Nanobody substitutions against an integrase DNA-binding domain

The target is an integrase DNA-binding domain-containing protein from Pseudomonadota, possibly a single domain of it: MMVPPMALTDLKVKNLKPKGKPYKVSDFDGLFVSVQPNGSKLFRFKYRLNGKEGLLSFGKYPAVSLLKVR

The starting nanobody, numbered sequentially along its chain, is: QVQLVESGGGVVQTGDSLMLSCTVSGHTSSIYAMGWFRQTPRKQREFVAAIRVSNDVTIYGNSVKGRFTVSRDNAKNMVYLRMNSLKPEDTAVYFCAVSRGRGFRPFQESVYDYWGQGTQVTVSS

Here is the predicted structure of the unmutated complex.
Amino acid sequence: MMVPPMALTDLKVKNLKPKGKPYKVSDFDGLFVSVQPNGSKLFRFKYRLNGKEGLLSFGKYPAVSLLKVR
Amino acid sequence: QVQLVESGGGVVQTGDSLMLSCTVSGHTSSIYAMGWFRQTPRKQREFVAAIRVSNDVTIYGNSVKGRFTVSRDNAKNMVYLRMNSLKPEDTAVYFCAVSRGRGFRPFQESVYDYWGQGTQVTVSS
Repeated sequence: MMVPPMALTDLKVKNLKPKGKPYKVSDFDGLFVSVQPNGSKLFRFKYRLNGKEGLLSFGKYPAVSLLKVR
Repeated sequence: QVQLVESGGGVVQTGDSLMLSCTVSGHTSSIYAMGWFRQTPRKQREFVAAIRVSNDVTIYGNSVKGRFTVSRDNAKNMVYLRMNSLKPEDTAVYFCAVSRGRGFRPFQESVYDYWGQGTQVTVSS
């Protein structure tokens, strides 16, 4: 796998802190973590297929790990 | 070397269901994604459905979403396509394919390294 300049690590995901609003932290190629105000960290993947945008939910950290979603 | 054999194709009527199977054999330990594509004589091969091996996340082509289900049996190295509410527009040769490459876009043909020979599905009106 090529190393993107903004790639997440398991340590980075573990250390993401909640803020007053939901926020996203990108990994690679449309994968991101959505961090909720309550501290939940949700893996999501945004893509386009035939001109339509789609969004997949890959599950919640730490029950679903960064390695498993990649 | 990986070998793929599709089965379960045939002639059915509009509204019927059909399940396709794909047996994957050979050096299967590094397969990342398994997918289904279909081809009609006049069109480019169209993405149907795929499943990621690491987490069983599925993705569907827009024309089949809600009607088709992709699944797999890890112990048997098989991938399946359940096709419900079939329409004449679903008539095609269906191919299974597998990818050893990591990536999030299993709907792109170019990421697949091994392909089956295909099985014909014909849906009569």

All structures and outcomes here are computed predictions, and none rests on a binding measurement.

With the starting nanobody as the template, the best design so far, what does R105E in CDR3 do?

Prediction: The mutant underperforms in silico and is set aside. Glutamate reverses the charge of the binder's Arg105, but neither version is placed on the target with confidence, so the loss cannot be traced to a contact.

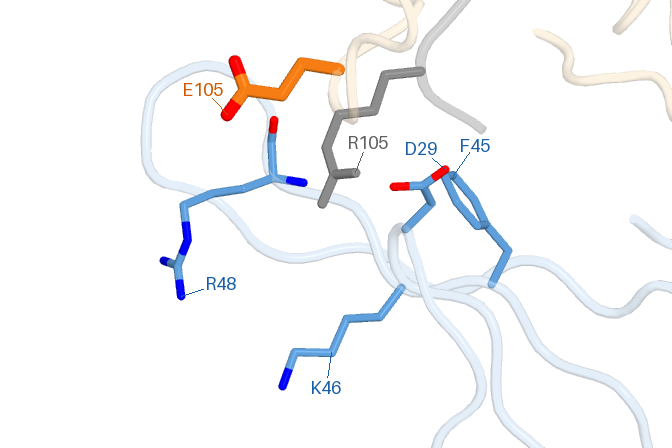
R105E near target Asp29, Phe45, Lys46 and Arg48, with the old side chain gray, the new one orange and target residues blue. Each close-up shows one of several predicted models, with close polar atoms joined by dashes; the text follows the consensus of the predictions, so the two can differ.

How does N55D+I59L+F104Y, spanning CDR2 and CDR3, compare with the template?

Prediction: It is less likely to bind, by the model, and the template stays. The substitutions add a negative charge, move a side-chain branch and put a hydroxyl on an aromatic ring. Their effects cannot be separated, and the binding position remains uncertain.

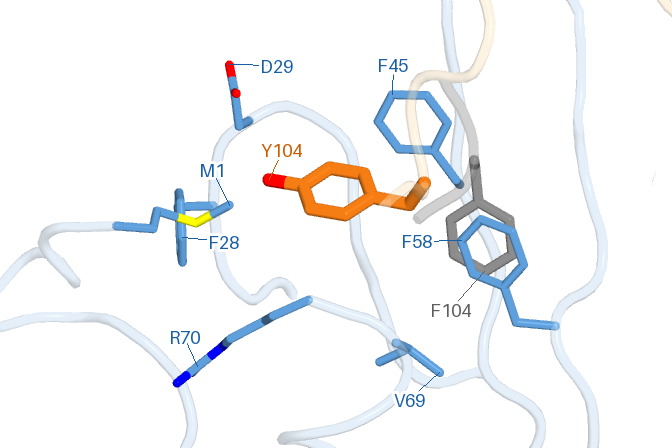
F104Y near target Phe28, Asp29, Phe45 and Phe58, with the old binder laid onto the new pose.

What follows from T58N+F107L, in CDR2 and CDR3 respectively?

Prediction: A predicted loss follows, and neither substitution is kept. On the binder, Thr58 trades its hydroxyl and methyl for an amide, while Phe107 gives up its ring but stays hydrophobic. No dependable structure shows which matters.

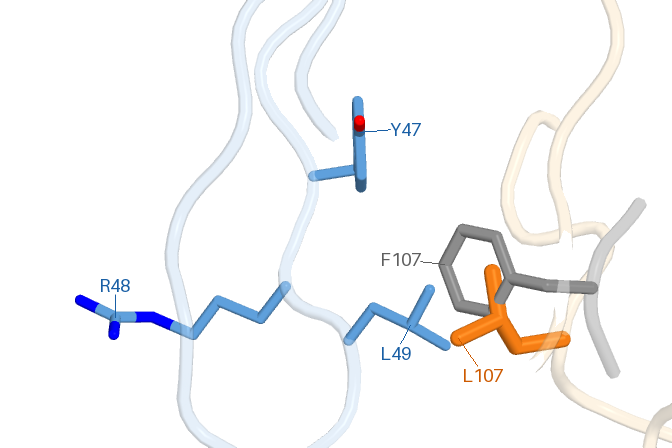
F107L beside target Tyr47, Arg48 and Leu49.

What if the CDR2 substitution is at position 54 instead, in S54A+F107L?

Prediction: This pair also underperforms in silico and is dropped. Alanine removes the hydroxyl of the binder's Ser54. The shared F107L is a possible cause of both losses, but it is never tested alone and there are no trustworthy contacts to consult.

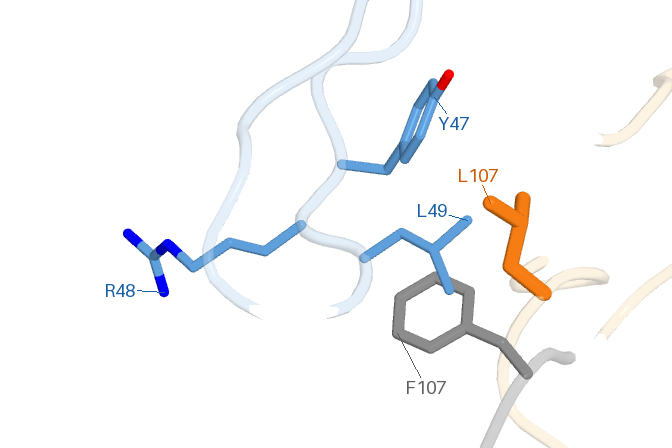
F107L with target Tyr47, Arg48 and Leu49.

How does I59E in CDR2 fare?

Prediction: The model rates it less likely to bind, so the binder keeps Ile59. Glutamate puts a charge in place of a branched hydrocarbon. The position may need a nonpolar side chain, although that is an inference made without a reliable complex.

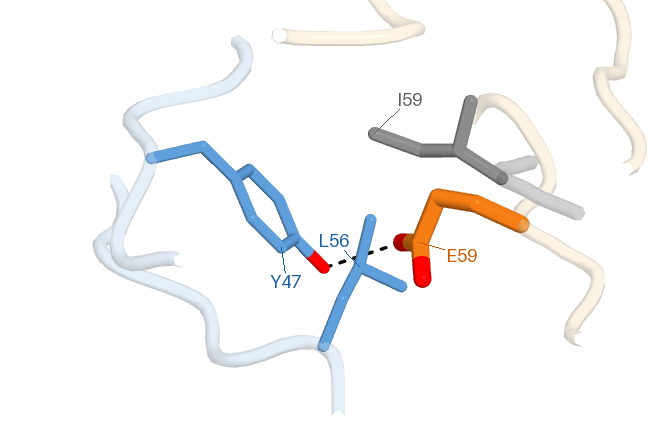
I59E near target Tyr47 and Leu56.

What does the shorter acidic side chain of R105D do in CDR3?

Prediction: It brings a predicted loss, and the binder's Arg105 stays. Both acids now rank below arginine, suggesting that a negative charge is unsuitable here or that arginine supplies something useful. The binding geometry is too uncertain to say which.

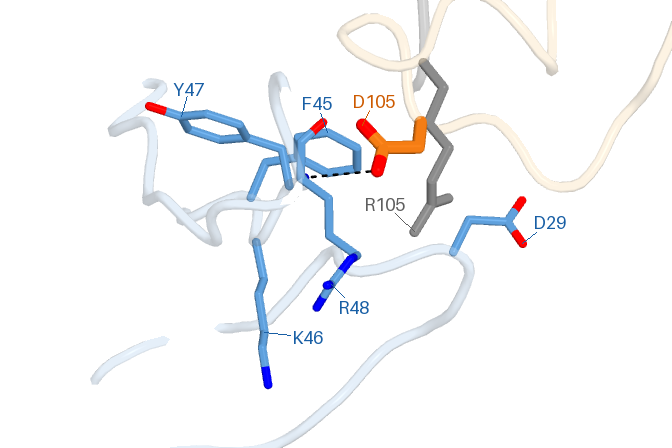
R105D near target Asp29, Phe45, Lys46, Tyr47 and Arg48.

What is the effect of S54H+R102Y, which adds a ring to both CDR2 and CDR3?

Prediction: The mutant underperforms the template in silico and is not carried forward. Histidine is bulkier than serine, and tyrosine removes a positive charge. With the complex still unresolved, contacts offer no explanation.

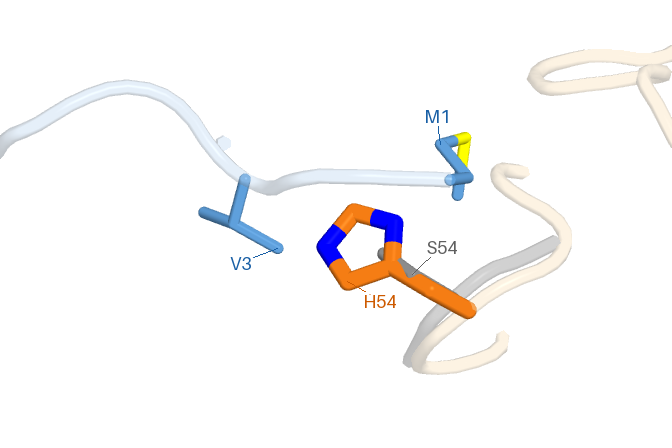
S54H near target Met1 and Val3, with the old binder laid onto the new pose.

How does R52L+F107Y, in the same two loops, compare?

Prediction: Binding becomes less likely, by the model, and the template is unchanged. The binder's position 52 loses its charge and hydrogen-bond donors, while position 107 gains a hydroxyl. Either could be responsible, and no credible pose distinguishes them.

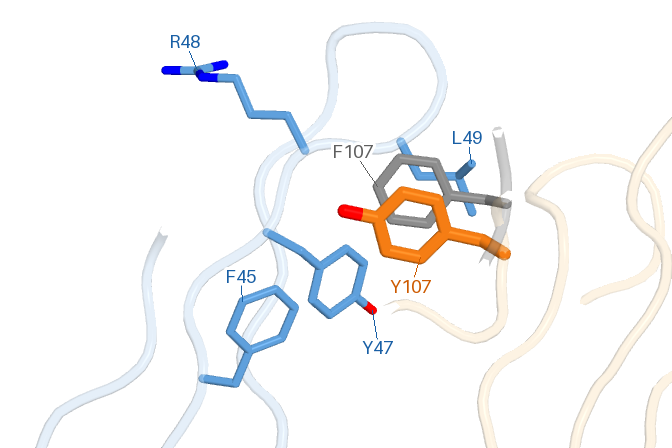
F107Y near target Phe45, Tyr47, Arg48 and Leu49.

What happens with F104E in CDR3?

Prediction: The result is a predicted loss, so the substitution is discarded. A carboxylate is costly to bury without a polar partner, which could matter if this binder position faces a hydrophobic surface. Neither model is firm enough to show that.

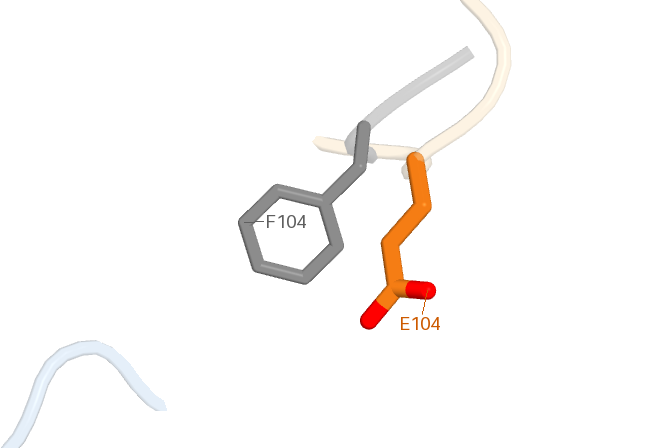
F104E, with the old binder laid onto the new pose and no target residue close enough to draw.

And what of F104R+R105P, at adjacent CDR3 positions?

Prediction: It underperforms in silico and is set aside. The binder's positive charge moves back one position, a hydrophobic ring disappears, and proline restricts the backbone. The model finds no convincing placement, and the cause stays open.

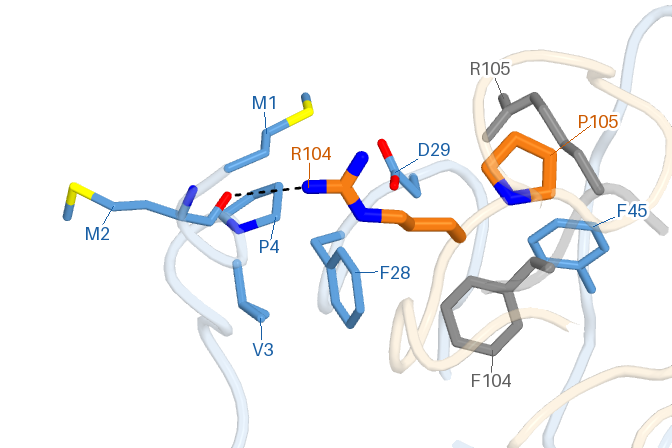
F104R+R105P near target Met1, Phe28, Asp29 and Phe45.

What does S54F do in CDR2?

Prediction: The mutant is about as likely to bind as the template, by the model, and is not adopted. Replacing a small polar side chain with a large hydrophobic one suggests some tolerance at this binder position, though the pose is still doubtful.

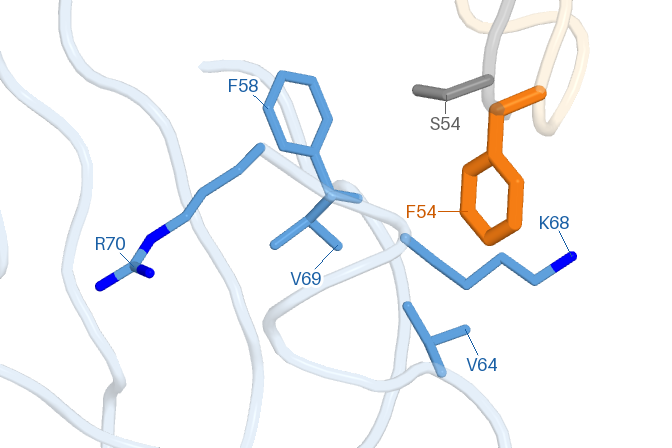
S54F near target Phe58, Val64, Lys68, Val69 and Arg70.

How does T58N+F104V, in CDR2 and CDR3, perform?

Prediction: It gives a predicted gain and becomes the template. The binder, previously without a reliable position, now has one. Its Val104 rests against target Asp29 and Phe45, while its Asn58 only grazes target Leu56. A compact hydrocarbon may fit against the Phe45 ring more easily than phenylalanine does, but the substitutions arrive together and neither can take the credit.

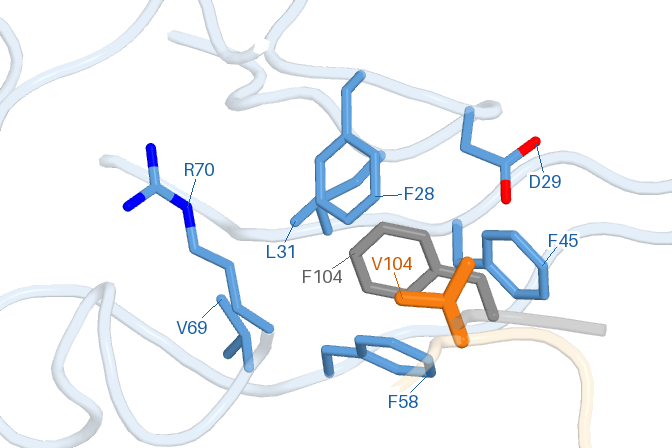
F104V among target Phe28, Asp29, Leu31, Phe45 and Phe58.

On this template, what does V104Y do in CDR3?

Prediction: The modelled interface deteriorates, and valine is retained. The binder's Val104 lies against target Asp29 and Phe45, whereas with tyrosine the complex can no longer be placed confidently. A bulky, rigid ring may be hard to accommodate here, which would also fit the starting design's uncertain pose with phenylalanine.

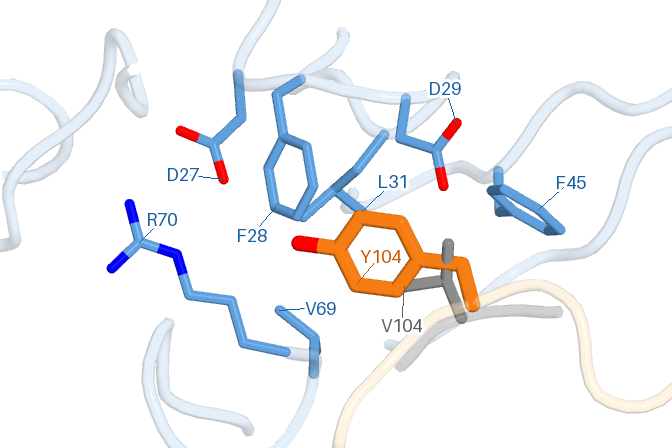
V104Y among target Phe28, Asp29, Leu31 and Phe45.

What does V104I do at the same position?

Prediction: The modelled interface improves, and this mutant becomes the template. Where valine meets target Asp29 and Phe45, the binder's Ile104 meets target Leu31, Phe45 and Phe58. The extra carbon seems to reach further into a hydrophobic patch without the bulk of a ring. In CDR2, the binder's Asn55 also gains a hydrogen bond to the backbone of target Phe58.

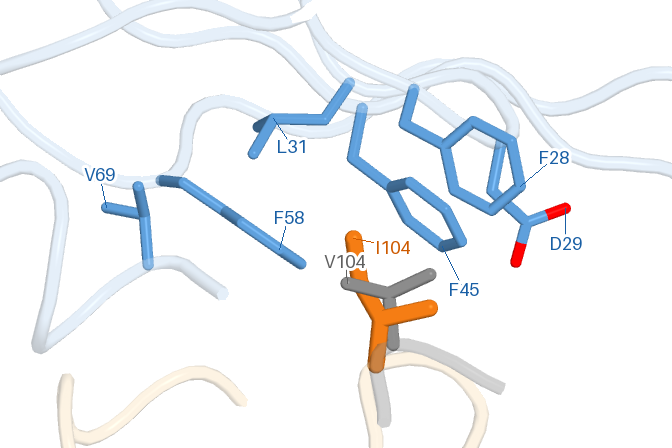
V104I among target Phe28, Asp29, Leu31, Phe45 and Phe58.

How does I59T in CDR2 compare with that template?

Prediction: The predicted loss is large, and isoleucine stays. The binder's Ile59 packs against target Leu56, but the threonine mutant has no dependable pose. Threonine keeps the branch near the backbone while being shorter and more polar. Together with I59E, this suggests that the position needs enough hydrocarbon to cover a nonpolar part of the target.

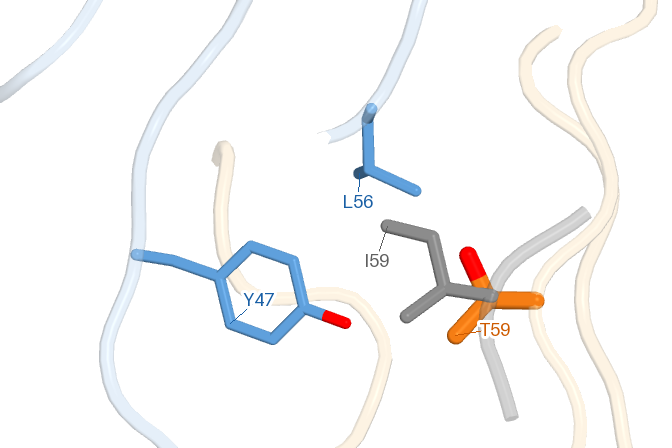
I59T beside target Tyr47 and Leu56.

What comes of N58M+I104V+F107G, across CDR2 and CDR3?

Prediction: The mutant is far less likely to bind, by the model, and is discarded. In the template, binder Asn58 brushes target Leu56, binder Ile104 sits in the hydrophobic patch, and binder Phe107 lies against target Tyr47 and Leu49. The mutant cannot be positioned reliably. Valine at 104 has already supported a pose, so the other substitutions probably contribute. Glycine removes a whole packing ring and loosens the loop, making it a plausible but unproven cause.

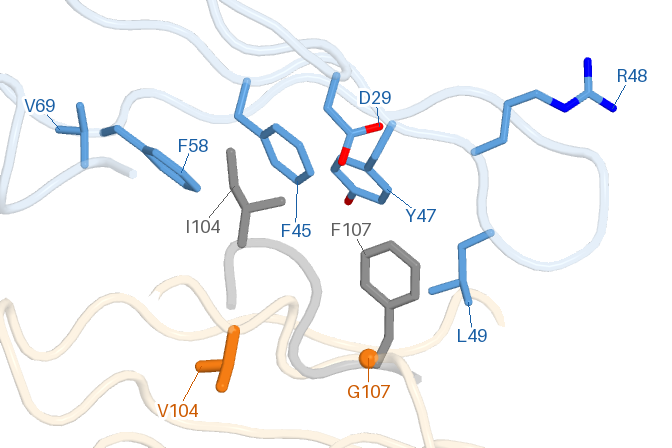
I104V+F107G near target Phe45, Tyr47, Leu49 and Phe58, with the mutant laid onto the earlier design's pose.

What is the effect of R52Y+S54V+I104L, also in CDR2 and CDR3?

Prediction: It outperforms the template in silico by a wide margin, and all three substitutions are kept. The binder's Arg52 lies against target Phe58 and hydrogen-bonds to the backbone of target Val69 and Arg70. Tyr52 gives up those bonds and covers target Leu56 and Phe58. The binder's Ser54 hydrogen-bonds to the backbone of target Lys68, whereas Val54 packs against target Phe58, Val64 and Lys68. Leu104 keeps isoleucine's contact with target Phe45 but exchanges target Leu31 and Phe58 for Phe28 and Arg70.

Elsewhere, the binder's Tyr32 in CDR1 now meets target Val69 and Arg70 and hydrogen-bonds to the Val69 backbone. Binder Ile59 leaves target Leu56, and binder Asn62 loses its hydrogen bond to the backbone of target Leu49. Broader hydrophobic coverage appears to outweigh the lost bonds, though no substitution is isolated.

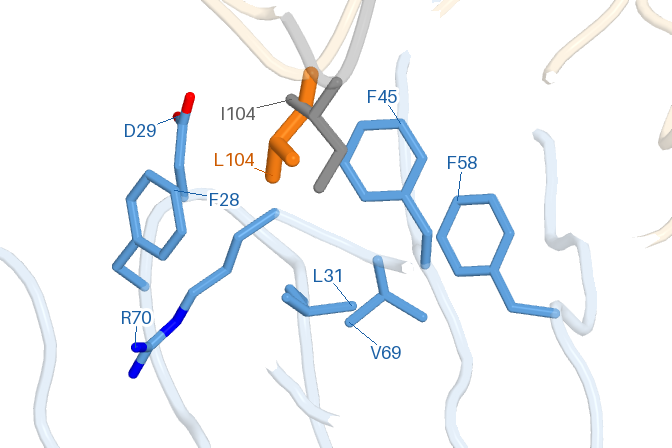
I104L among target Phe28, Leu31, Phe45, Phe58 and Arg70.

The best design overall, R52Y+S54V+T58N+F104L, has a confidently modelled interface and a large predicted gain over the start: QVQLVESGGGVVQTGDSLMLSCTVSGHTSSIYAMGWFRQTPRKQREFVAAIYVVNDVNIYGNSVKGRFTVSRDNAKNMVYLRMNSLKPEDTAVYFCAVSRGRGLRPFQESVYDYWGQGTQVTVSS

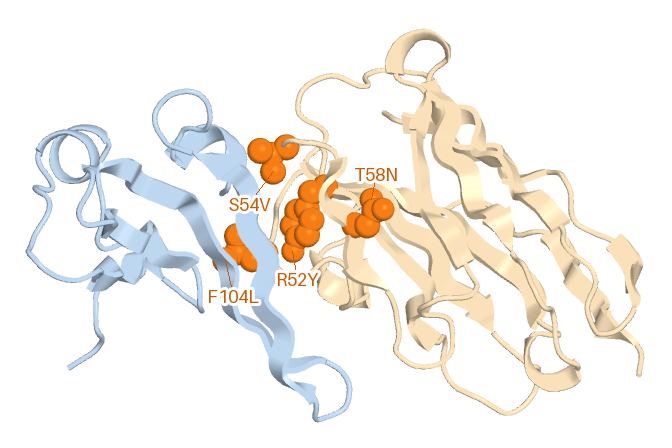
The whole final complex, with the target pale blue, the binder pale orange and side chains that differ from the start as orange spheres.

The predictions favor a binder that covers the hydrophobic side chains of the target's strands. In CDR3, position 104 is best served by a branched aliphatic residue against target Phe45. Isoleucine outperforms valine, and leucine appears in the best design. Binder Phe107 covers target Tyr47 and Leu49, and framework Phe47 also meets Leu49. Binder Arg105 packs against target Phe45 and forms a salt bridge and a backbone hydrogen bond with target Asp29, which may explain why acids fare poorly at 105.

In CDR2, the predictions favor aromatic Tyr52 and nonpolar Val54, as tested together with Leu104. These and binder Val57 gather around target Phe58, while binder Ile59 supplies hydrocarbon against target Tyr47. Binder Asn55 and Tyr32 add hydrogen bonds to the backbone of target Phe58 and Val69, respectively. Binder Asn58 is carried along without a demonstrated role.

The model argues against acids at binder positions 59, 104 and 105, threonine at 59, and aromatic rings at 104. Phe107 is also best left in place, with the caution that every predicted loss on replacing it involves other substitutions too.